# An antibody Fv against a histidine-rich face of a cysteine methyltransferase

A histidine on a helix sits at the heart of this site, where the starting antibody meets it with both hydrogen bonds and nonpolar contact. The target is a cysteine methyltransferase from Sphingobacteriales, possibly a single domain of it. All structures and binding changes described here are computed, and none has been measured.

Target sequence: MPKESPNLAKDFYTIVYEIVEQIPFGRVTTYGAIANAIGSKKSSRLVGIAMNHSHEIAPNLPAHRVVNRSGILTGQHHFLGEKSMIKLLTDEGLTIENNHVQQFEHIFWDPLNEL

Starting Fv: VH: DVQLQESGPSLVKPSQTLSLTCSVTGDSITSQFWSWIRKFPGNRLEYMGYVYSDGGAYYNPSLKSRISITRDTSKNQYYLDLNSVTTEDTATYYCANAYLRYWGQGTLVTVSA VL: DIVLTQSPATLSVTPGNSVSLSCRASQSVVFILHWYQQKSHESPRLLIKYASTLESGIPSRFSGSGSGTDFTLSINSVETEDFGMYFCQQDFSNIYTFGGGTKLEIK

Folding the sequences together gives this model.
């Protein structure tokens, strides 16, 4: 199915947000892992755009639990409110250094394998 | 509700730096990112850029060599500096919050000799 | 840059009639397209977000539709307070852009 279809694109955002709601406290996943779980490995950029808009569309979503494939907080600049992305993650017990989640392989959550 | 108000000179000479202040009330400027937009004569709107809560900024590439957006969290203000202005920079300048829901009233800046 | 082309540039209407304003994007913005109204001597006011979601406090005579590259703002039974400029805006890309505007004026 074409990923540029308007109806499919809205369903895509809904599916992305549903997966993100399932990310456990103290765990993180990646844009690519979400794209892969949806069956659209090439859509990680579109997942990133959906996450950037999640702060307006779905403000209670745990968007802070989505990072890039290297564990870097590339979405941090879109966060709204008094708590930064770093603060939200450290409140969950994660260690962040130089915008990089430490011990990433131990806290990584793969929706394909863990849903 | 968030309120924004622009301030600064209404007249700037060519080759000088245009400097504007946006004063924010009703929210801390660290709670979101904040934008500058301008409207040219003839009603064309141009998004200029934004400053993040941590002080980083994103600029429209068409302005990147000339623009700086900064903030002062202690004053709850953020700023626009546009260098080397020409008469083509004459416009009404607006500050706005993230996702452009709340806008200031706008301030007309005329660039002329 | 994603170019937004609005048509018509000017639309003359008698109050009570309905109108539709067009915004076309040079590439798909999916549904990440917003509509603003700007009356004389006022700042822009958000009307419609994400193609079709009415902003709180905006009269229900305003509605939005479309996706991909083609978007429409509709005003049922235009009132005298509705005259002014209308802009579409996308923030699908990091380079936010606006359409050139449609002026809605009294016939």
């Amino acid at each position: 199915m074409p990923k540029e279809s308007p109806n499919l694109a809205k369903d895509f955002y809904t599916i992305v947000y549903e997966i993100v709601e399932q990310i456990p406290f103290g765990r993180v996943t990646t844009y690519g892992a979400i794209a892969n779980a949806i069956g659209s490995k090439k859509s990680s950029r579109l997942v990133g755009i959906a996450m950037n808009h999640s702060h307006e569309i779905a403000p209670n979503l745990p968007a802070h639990r989505v990072v890039n494939r290297s564990g870097i907080l590339t979405g941090q600049h879109h966060f709204l409110g008094e708590k930064s992305m770093i603060k939200l993650l450290t409140d969950e017990g994660l260690t962040i250094e130089n915008n990089h989640v430490q011990q990433f392989e131990h806290i990584f959550w793969d929706p394909l394998n863990e849903l | 509700d968030v309120q924004l108000q622009e301030s600064g000179p209404s007249l700037v000479k060519p080759s000088q730096t245009l400097s504007l202040t946006c004063s924010v009330t009703g929210d801390s400027i660290t709670s979101q990112f904040w934008s500058w937009i301008r409207k040219f004569p003839g009603n064309r709107l141009e998004y200029m850029g934004y400053v993040y809560s941590d002080g980083g900024a994103y600029y429209n590439p068409s302005l990147k060599s000339r623009i700086s957006i900064t903030r002062d969290t202690s004053k709850n203000q953020y700023y626009l500096d546009l260098n080397s202005v020409t008469t083509e920079d004459t416009a009404t300048y607006y500050c706005a919050n993230a996702y452009l829901r709340y806008w200031g009233q706008g301030t007309l800046v005329t660039v002329s000799a | 840059d994603i170019v937004l082309t609005q048509s018509p540039a000017t639309l003359s209407v008698t109050p009570g009639n309905s109108v539709s304003l067009s915004c076309r994007a040079s590439q798909s913005v999916v549904f990440i397209l917003h509509w603003y109204q700007q009356k004389s001597h006022e700042s822009p006011r958000l009307l419609i977000k994400y193609a079709s979601t009415l902003e709180s406090g905006i009269p229900s005579r305003f509605s939005g539709s479309g996706s991909g590259t083609d978007f429409t703002l509709s005003i049922n039974s235009v009132e005298t307070e509705d005259f002014g400029m209308y802009f579409c805006q996308q923030d699908f890309s990091n380079i936010y852009t606006f359409g050139g505007g449609t002026k809605l004026e009294i016939k």

Numbering is sequential along each chain and follows no antibody scheme. The central histidine is target His53. The light chain covers it and the nearby target residues Lys10, Tyr13, Leu46, Ile49 and Ile57. The heavy chain covers the target stretch from His77 to Gly81, and both chains reach target Glu56. Each variant is built on and compared with the incumbent, the best design so far.

## Heavy-chain Phe33Trp and light-chain Ser52Asp

Predicted affinity increases with this pair. In CDR-H1, Trp33 lies against target His78 and Leu80, as the smaller phenylalanine did. In CDR-L2, Ser52 only grazed target Lys10, whereas Asp52 forms a salt bridge with it.

Light-chain Phe31 also picks up target Ala9, light-chain Tyr50 gains a hydrogen bond to target Glu56, and heavy-chain Tyr99 loses contact with target Leu80. The new charge pair is a plausible source of the gain, but the two substitutions cannot be credited separately. Both are carried forward in the new incumbent.

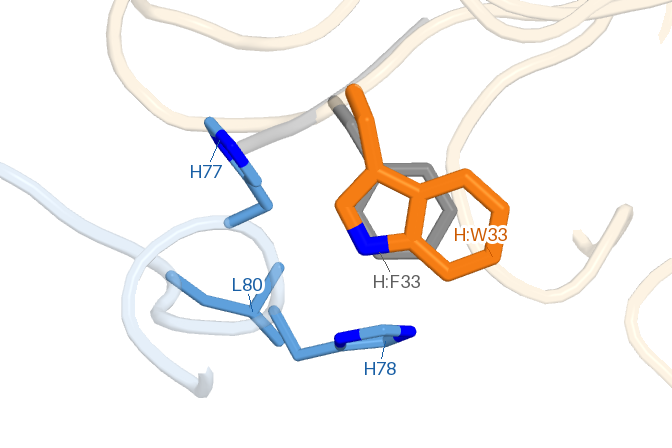
Heavy-chain Phe33Trp beside target His77, His78 and Leu80, with the old side chain in gray, the new one in orange and target residues in blue. The close-ups each come from a single predicted structure, whose polar contacts are dashed; the description keeps to bonds found in a majority of the models.

## Heavy-chain Gln32Gly

This substitution is computed to be unfavorable. Gln32 in CDR-H1 rests against target Leu80, while glycine only brushes that residue and Phe79. Neighboring heavy-chain Ser31 loses its backbone hydrogen bond and packing with target Gly81, bonding to the Leu80 backbone instead. New contacts from heavy-chain Tyr52 and Tyr99 do not compensate, which suggests that the glutamine helps seat this loop.

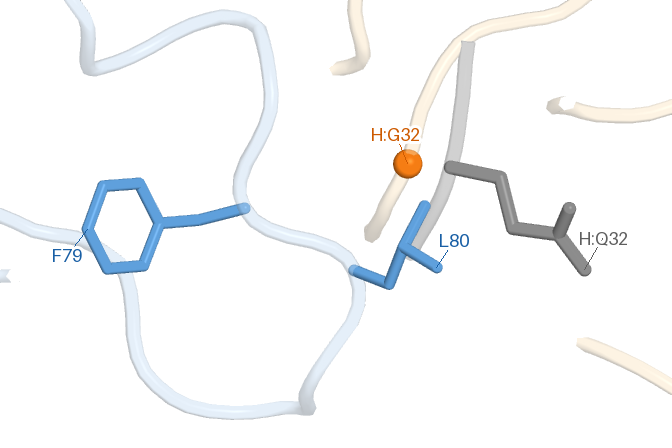
Heavy-chain Gln32Gly with target Phe79 and Leu80.

## Heavy-chain Asp54Asn and light-chain Asp91Thr

The variant ranks far lower. In CDR-H2, Asp54 had only a marginal contact with target His77, and Asn54 has no lasting one. In CDR-L3, Thr91 keeps the backbone hydrogen bond to target His53 but loses the aspartate's packing against it. At target Glu56, a salt bridge from light-chain Lys49 replaces the Tyr50 hydrogen bond. These modest changes hardly explain so large a drop, and either lost carboxylate could be involved.

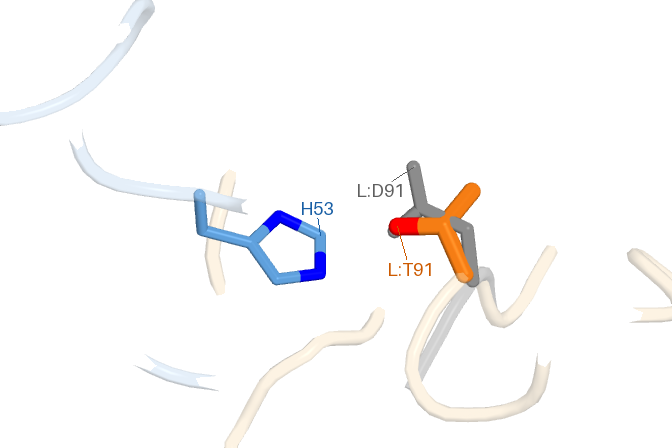
Light-chain Asp91Thr with target His53.

## Light-chain Asp52Arg

Predicted affinity decreases sharply. The salt bridge to target Lys10 depends on a negative charge, and arginine would bring a positive one to the same spot. Repulsion is a reasonable inference, although the complex is too uncertain for new contacts to be read.

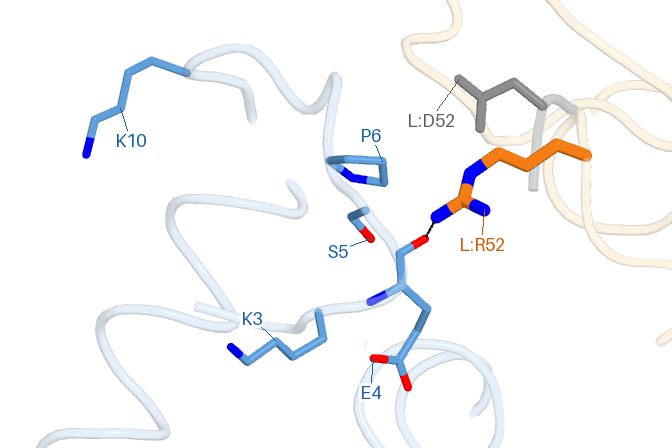
Light-chain Asp52Arg with target Lys3, Glu4, Ser5, Pro6 and Lys10.

## Heavy-chain Ala98Leu

The change is computed to be strongly unfavorable. Ala98 in CDR-H3 makes only glancing contact with target Leu80, and the leucine variant yields no dependable binding arrangement. A larger nonpolar group might seem a good match for Leu80, but it may crowd the interface or distort its own loop.

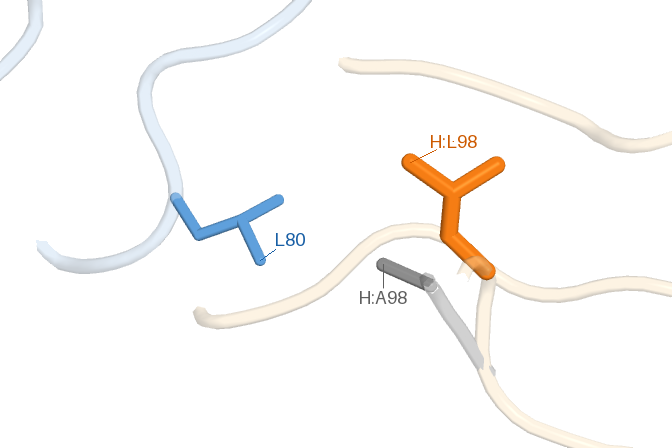
Heavy-chain Ala98Leu with target Leu80.

## Heavy-chain Ser31Arg and Trp33Asn

Together these rank lower than the incumbent. Arg31 keeps the serine's contacts with target Gly81 and adds a salt bridge to target Glu82. Asn33 hydrogen-bonds to the backbone of target His77 but gives up the tryptophan's packing against His78 and Leu80. Heavy-chain Tyr99 also trades target Glu56 for Leu80. The lost aromatic surface may outweigh the new polar contacts, though neither substitution is tested alone.

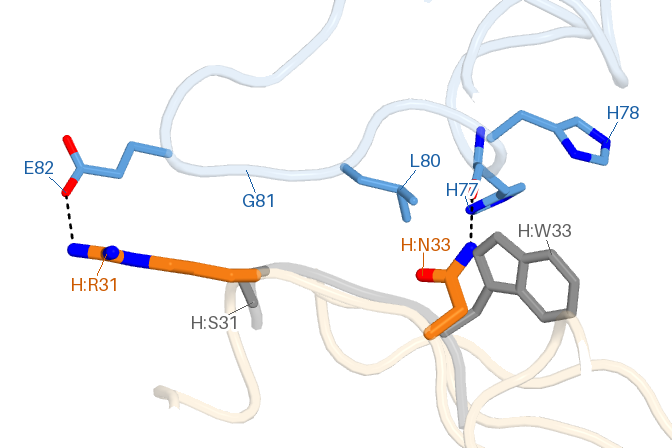
Heavy-chain Ser31Arg and Trp33Asn with target His77, His78, Leu80, Gly81 and Glu82.

## Light-chain Asp52Trp

Predicted affinity decreases. The salt bridge to target Lys10 disappears, and the tryptophan finds no stable partner on the target. Light-chain Lys49 again replaces Tyr50 as the polar partner of target Glu56. The series at this position fits an electrostatic reading: the acid does best, a bulky neutral residue does worse, and a base does much worse.

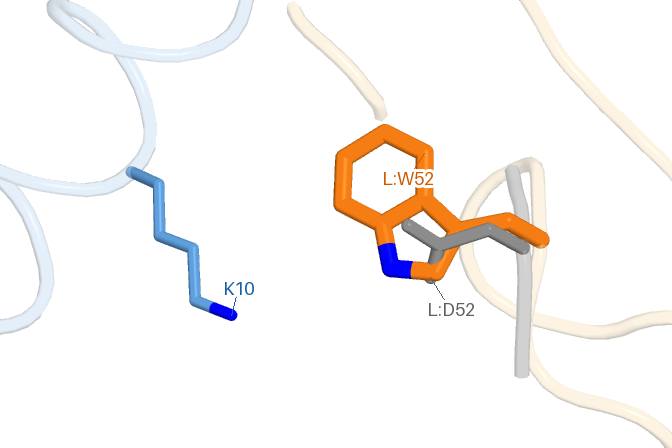
Light-chain Asp52Trp with target Lys10.

## Heavy-chain Tyr99Val

Valine here ranks far lower. Tyr99 in CDR-H3 hydrogen-bonds to the backbone of target Asn52 and lies against target Glu56. The short, branched valine loses that bond and scarcely reaches Glu56, where the same switch from light-chain Tyr50 to Lys49 occurs. The position appears to need the tyrosine's reach, its hydroxyl or both.

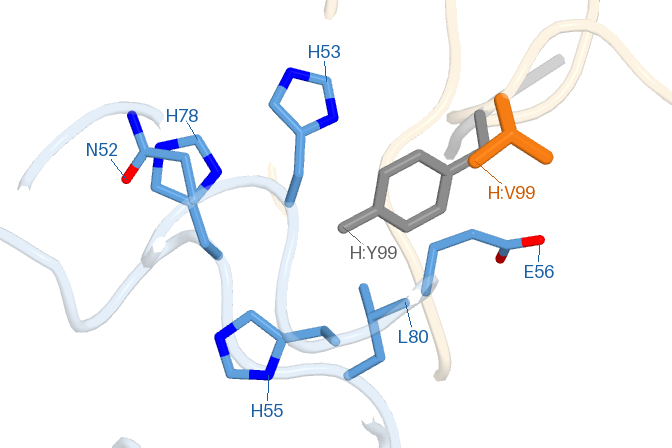
Heavy-chain Tyr99Val with target Asn52, His53, His55, Glu56, His78 and Leu80.

## Heavy-chain Tyr52Phe and light-chain Tyr50Phe

Removing both hydroxyls is computed to be highly unfavorable. In the incumbent, heavy-chain Tyr52 in CDR-H2 sits against target His77. Light-chain Tyr50 in CDR-L2 hydrogen-bonds to target His53 and Glu56 and makes close contact with both and with Ile57. Phenylalanine keeps the rings but cannot supply those bonds, which makes the light-chain substitution a natural suspect. The pairing and an unreliable modelled complex leave that unsettled.

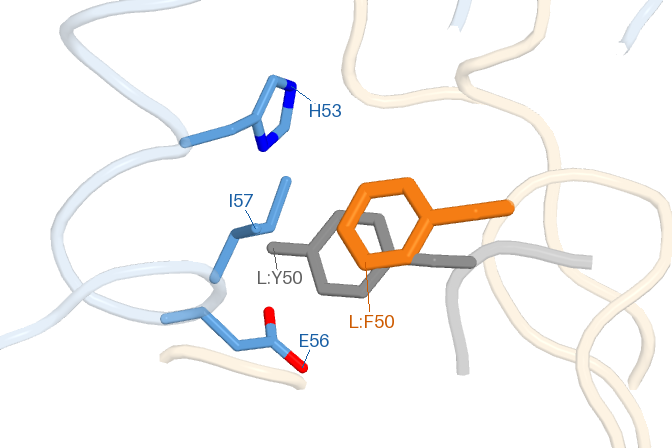
Light-chain Tyr50Phe with target His53, Glu56 and Ile57.

## Light-chain Ser28Gly

This variant ranks lower. Neither residue at this CDR-L1 position holds a contact with the target, so the contacts do not explain the result. Glycine may loosen the loop that carries light-chain Phe31 and Ile32.

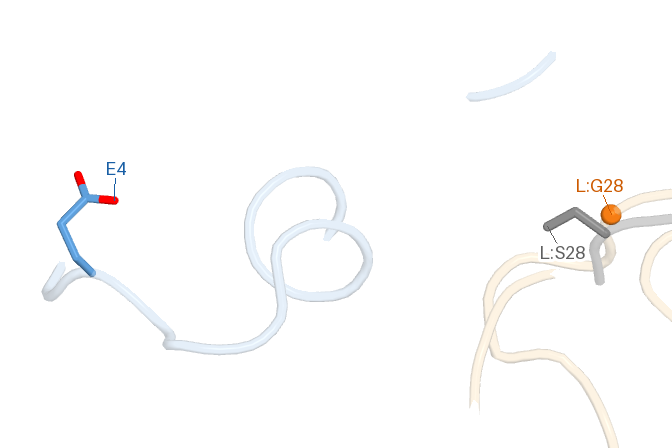
Light-chain Ser28Gly with target Glu4.

## Light-chain Tyr50Asp

A large decrease in predicted affinity follows. Aspartate removes the ring that spans target His53, Glu56 and Ile57, and would put a negative charge near Glu56. No trustworthy complex emerges, so lost packing, lost hydrogen bonds and repulsion all remain possible causes.

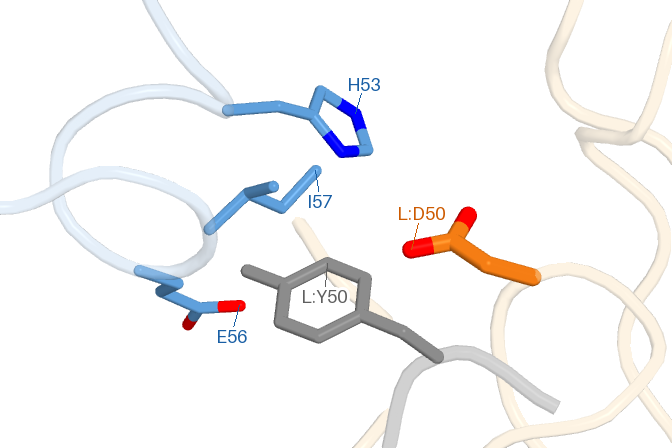
Light-chain Tyr50Asp with target His53, Glu56 and Ile57.

## Light-chain Phe92Tyr

The added hydroxyl is computed to be unfavorable. Tyr92 in CDR-L3 still meets target Leu46 and Ile49, but light-chain Phe31 loses contact with target Ile57, and light-chain Asp91 loses its packing against target His53. The hydroxyl gains no hydrogen bond to the target at this nonpolar patch and may nudge the light chain out of its closest fit.

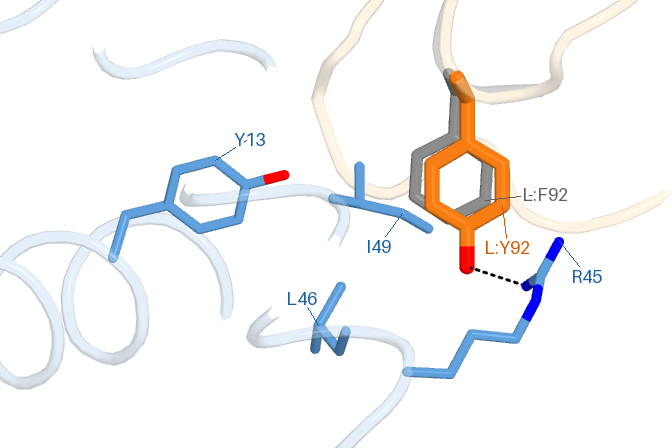
Light-chain Phe92Tyr with target Tyr13, Arg45, Leu46 and Ile49.

## Heavy-chain Ser31Asn and Asp54Glu

Predicted affinity is essentially unchanged, and the incumbent stays. Asn31 preserves the backbone hydrogen bond and packing with target Gly81 and also touches target Glu82. Glu54 loses the aspartate's faint contact with target His77, while heavy-chain Tyr50 gains a hydrogen bond to that histidine. Both positions seem to tolerate these substitutions, unless opposing effects cancel.

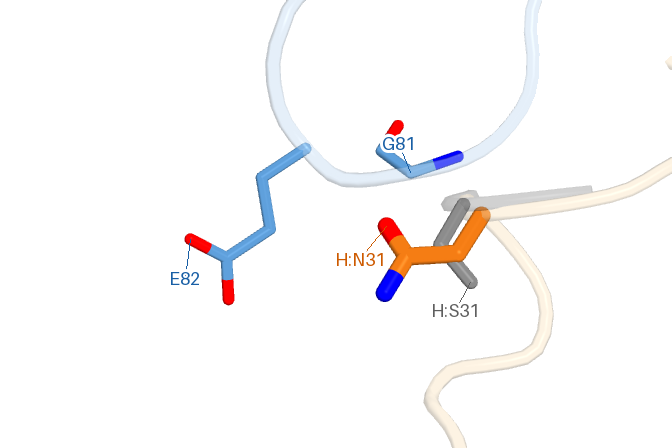
Heavy-chain Ser31Asn with target Gly81 and Glu82.

## Heavy-chain Tyr99Ala and light-chain Ile32Thr

This pair ranks far lower. Alanine cannot reproduce the tyrosine's contacts with target Asn52 and Glu56. Threonine offers a smaller, more polar surface where Ile32 in CDR-L1 meets target Tyr13 and His53. The variant cannot be placed reliably on the target. Given the valine result, losing Tyr99 could be enough, so the cost of Ile32Thr is unknown.

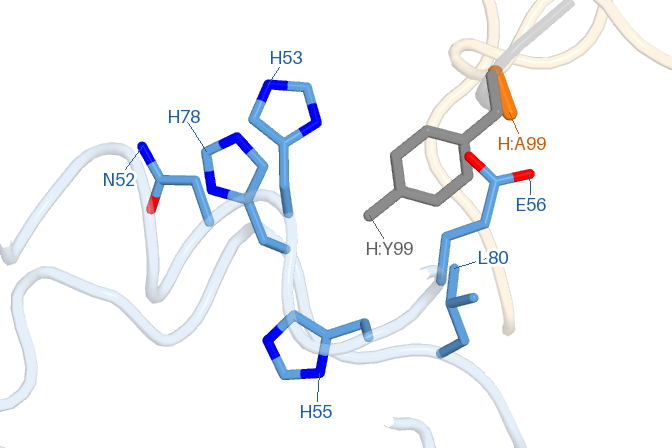
Heavy-chain Tyr99Ala laid onto the earlier design's pose, with target Asn52, His53, His55, Glu56, His78 and Leu80.

## Light-chain Val30Asp

Predicted affinity increases. Val30 in CDR-L1 touched target Ala9, whereas Asp30 lies against target Tyr13 and hydrogen-bonds to it. A carboxylate is a good acceptor for a tyrosine hydroxyl, which probably explains the gain. The switch from light-chain Tyr50 to Lys49 at target Glu56 recurs, but it also appears in lower-ranked variants and so is a poor guide to outcome. Asp30 is carried forward in the new incumbent.

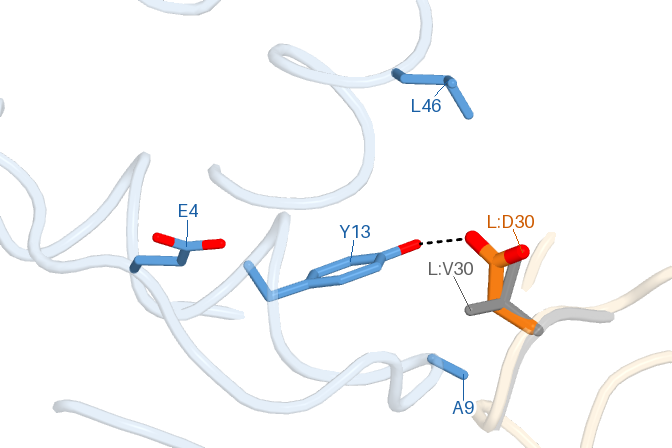
Light-chain Val30Asp with target Glu4, Ala9, Tyr13 and Leu46.

## Light-chain Asp91Glu

The substitution is computed to be strongly unfavorable. Asp91 fits against target His53 and makes a backbone hydrogen bond to it. Glutamate keeps the charge and adds just one methylene, yet no credible complex results. Charge alone therefore seems insufficient, and the exact size and shape of aspartate probably matter.

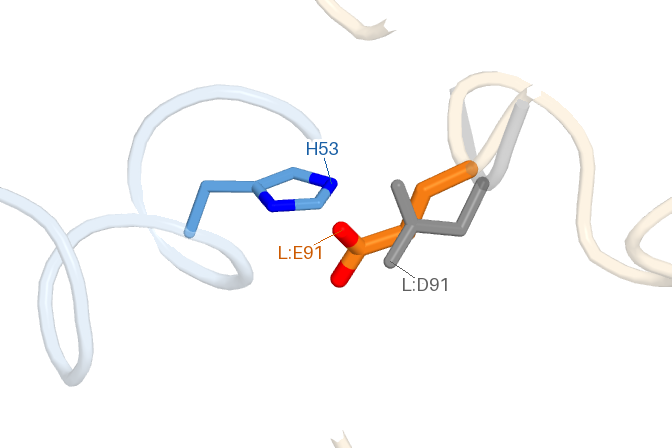
Light-chain Asp91Glu laid onto the earlier design's pose, with target His53.

## Heavy-chain Tyr52Leu and Arg101Tyr

Predicted affinity decreases steeply. Leucine replaces the ring that rests against target His77, and tyrosine cannot make the salt bridge between Arg101 in CDR-H3 and target Glu56. The modelled arrangement is too uncertain to show new contacts, and either loss could be responsible.

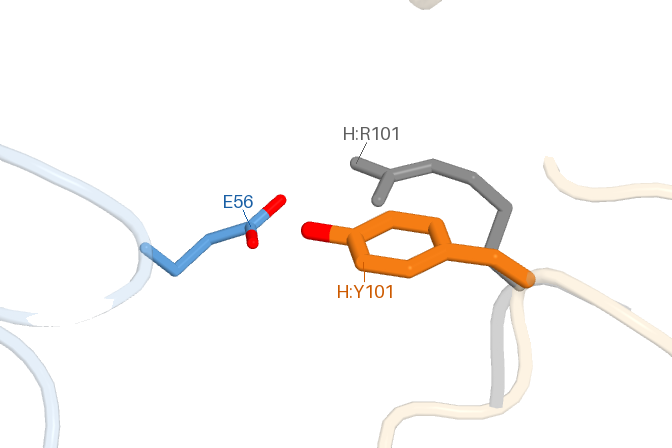
Heavy-chain Arg101Tyr laid onto the earlier design's pose, with target Glu56.

## Heavy-chain Tyr52Thr and Arg101Glu

The variant ranks far lower. Threonine offers target His77 little surface, and glutamate would face target Glu56 with a like charge. Again the binding geometry is unresolved. Because heavy-chain Tyr52 and Arg101 are only ever changed alongside another residue, their individual importance remains an inference.

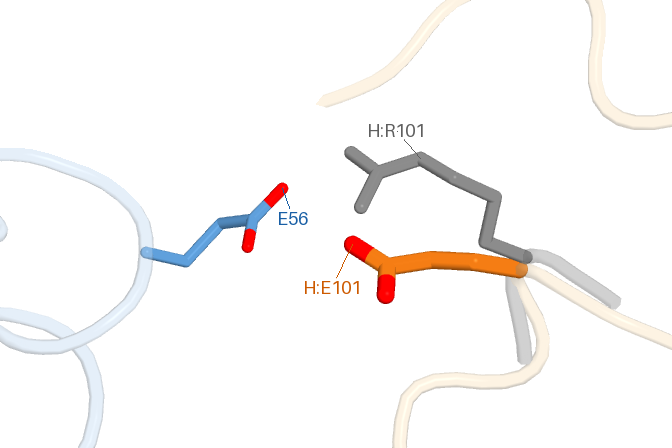
Heavy-chain Arg101Glu laid onto the earlier design's pose, with target Glu56.

## The final design

The best design overall carries heavy-chain Phe33Trp with light-chain Val30Asp and Ser52Asp. It ranks far higher than the starting Fv, and its interface is predicted with confidence.

Final Fv: VH: DVQLQESGPSLVKPSQTLSLTCSVTGDSITSQWWSWIRKFPGNRLEYMGYVYSDGGAYYNPSLKSRISITRDTSKNQYYLDLNSVTTEDTATYYCANAYLRYWGQGTLVTVSA VL: DIVLTQSPATLSVTPGNSVSLSCRASQSVDFILHWYQQKSHESPRLLIKYADTLESGIPSRFSGSGSGTDFTLSINSVETEDFGMYFCQQDFSNIYTFGGGTKLEIK

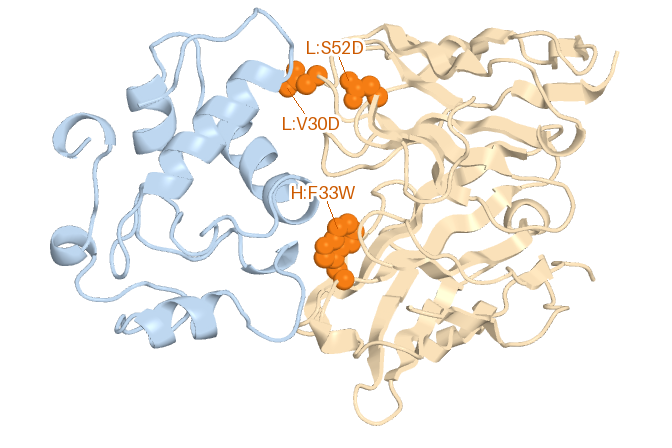
The whole final complex, with the target in pale blue, the binder in pale orange and side chains that differ from the start as orange spheres.

## What this target wants from a binder

The predictions favor a close fit around target His53, supplied by light-chain Tyr50, Asp91 and Ile32. Beside that core they favor acids at light-chain positions 30 and 52, facing target Tyr13 and Lys10. Target Glu56 is met by positive charges from heavy-chain Arg101 and light-chain Lys49, and by heavy-chain Tyr99, which also bonds to the target Asn52 backbone.

Aromatic side chains cover much of the rest. Light-chain Phe92 suits target Leu46 and Ile49, and light-chain Phe31 spans target Ala9, Lys10, Tyr13 and Ile57. Heavy-chain Tyr52 and Trp33 meet target His77 and His78, although neither is tested in isolation. Heavy-chain position 31 looks more permissive, since serine, arginine and asparagine all keep the backbone bond to target Gly81.

The predictions disfavor a positive charge facing target Lys10, small replacements for light-chain Tyr50 or heavy-chain Tyr99, and glycine at heavy-chain 32 or light-chain 28. They also disfavor added bulk at heavy-chain 98 and light-chain 91 and 92, where even an extra methylene at 91 or a hydroxyl at 92 lowers predicted affinity.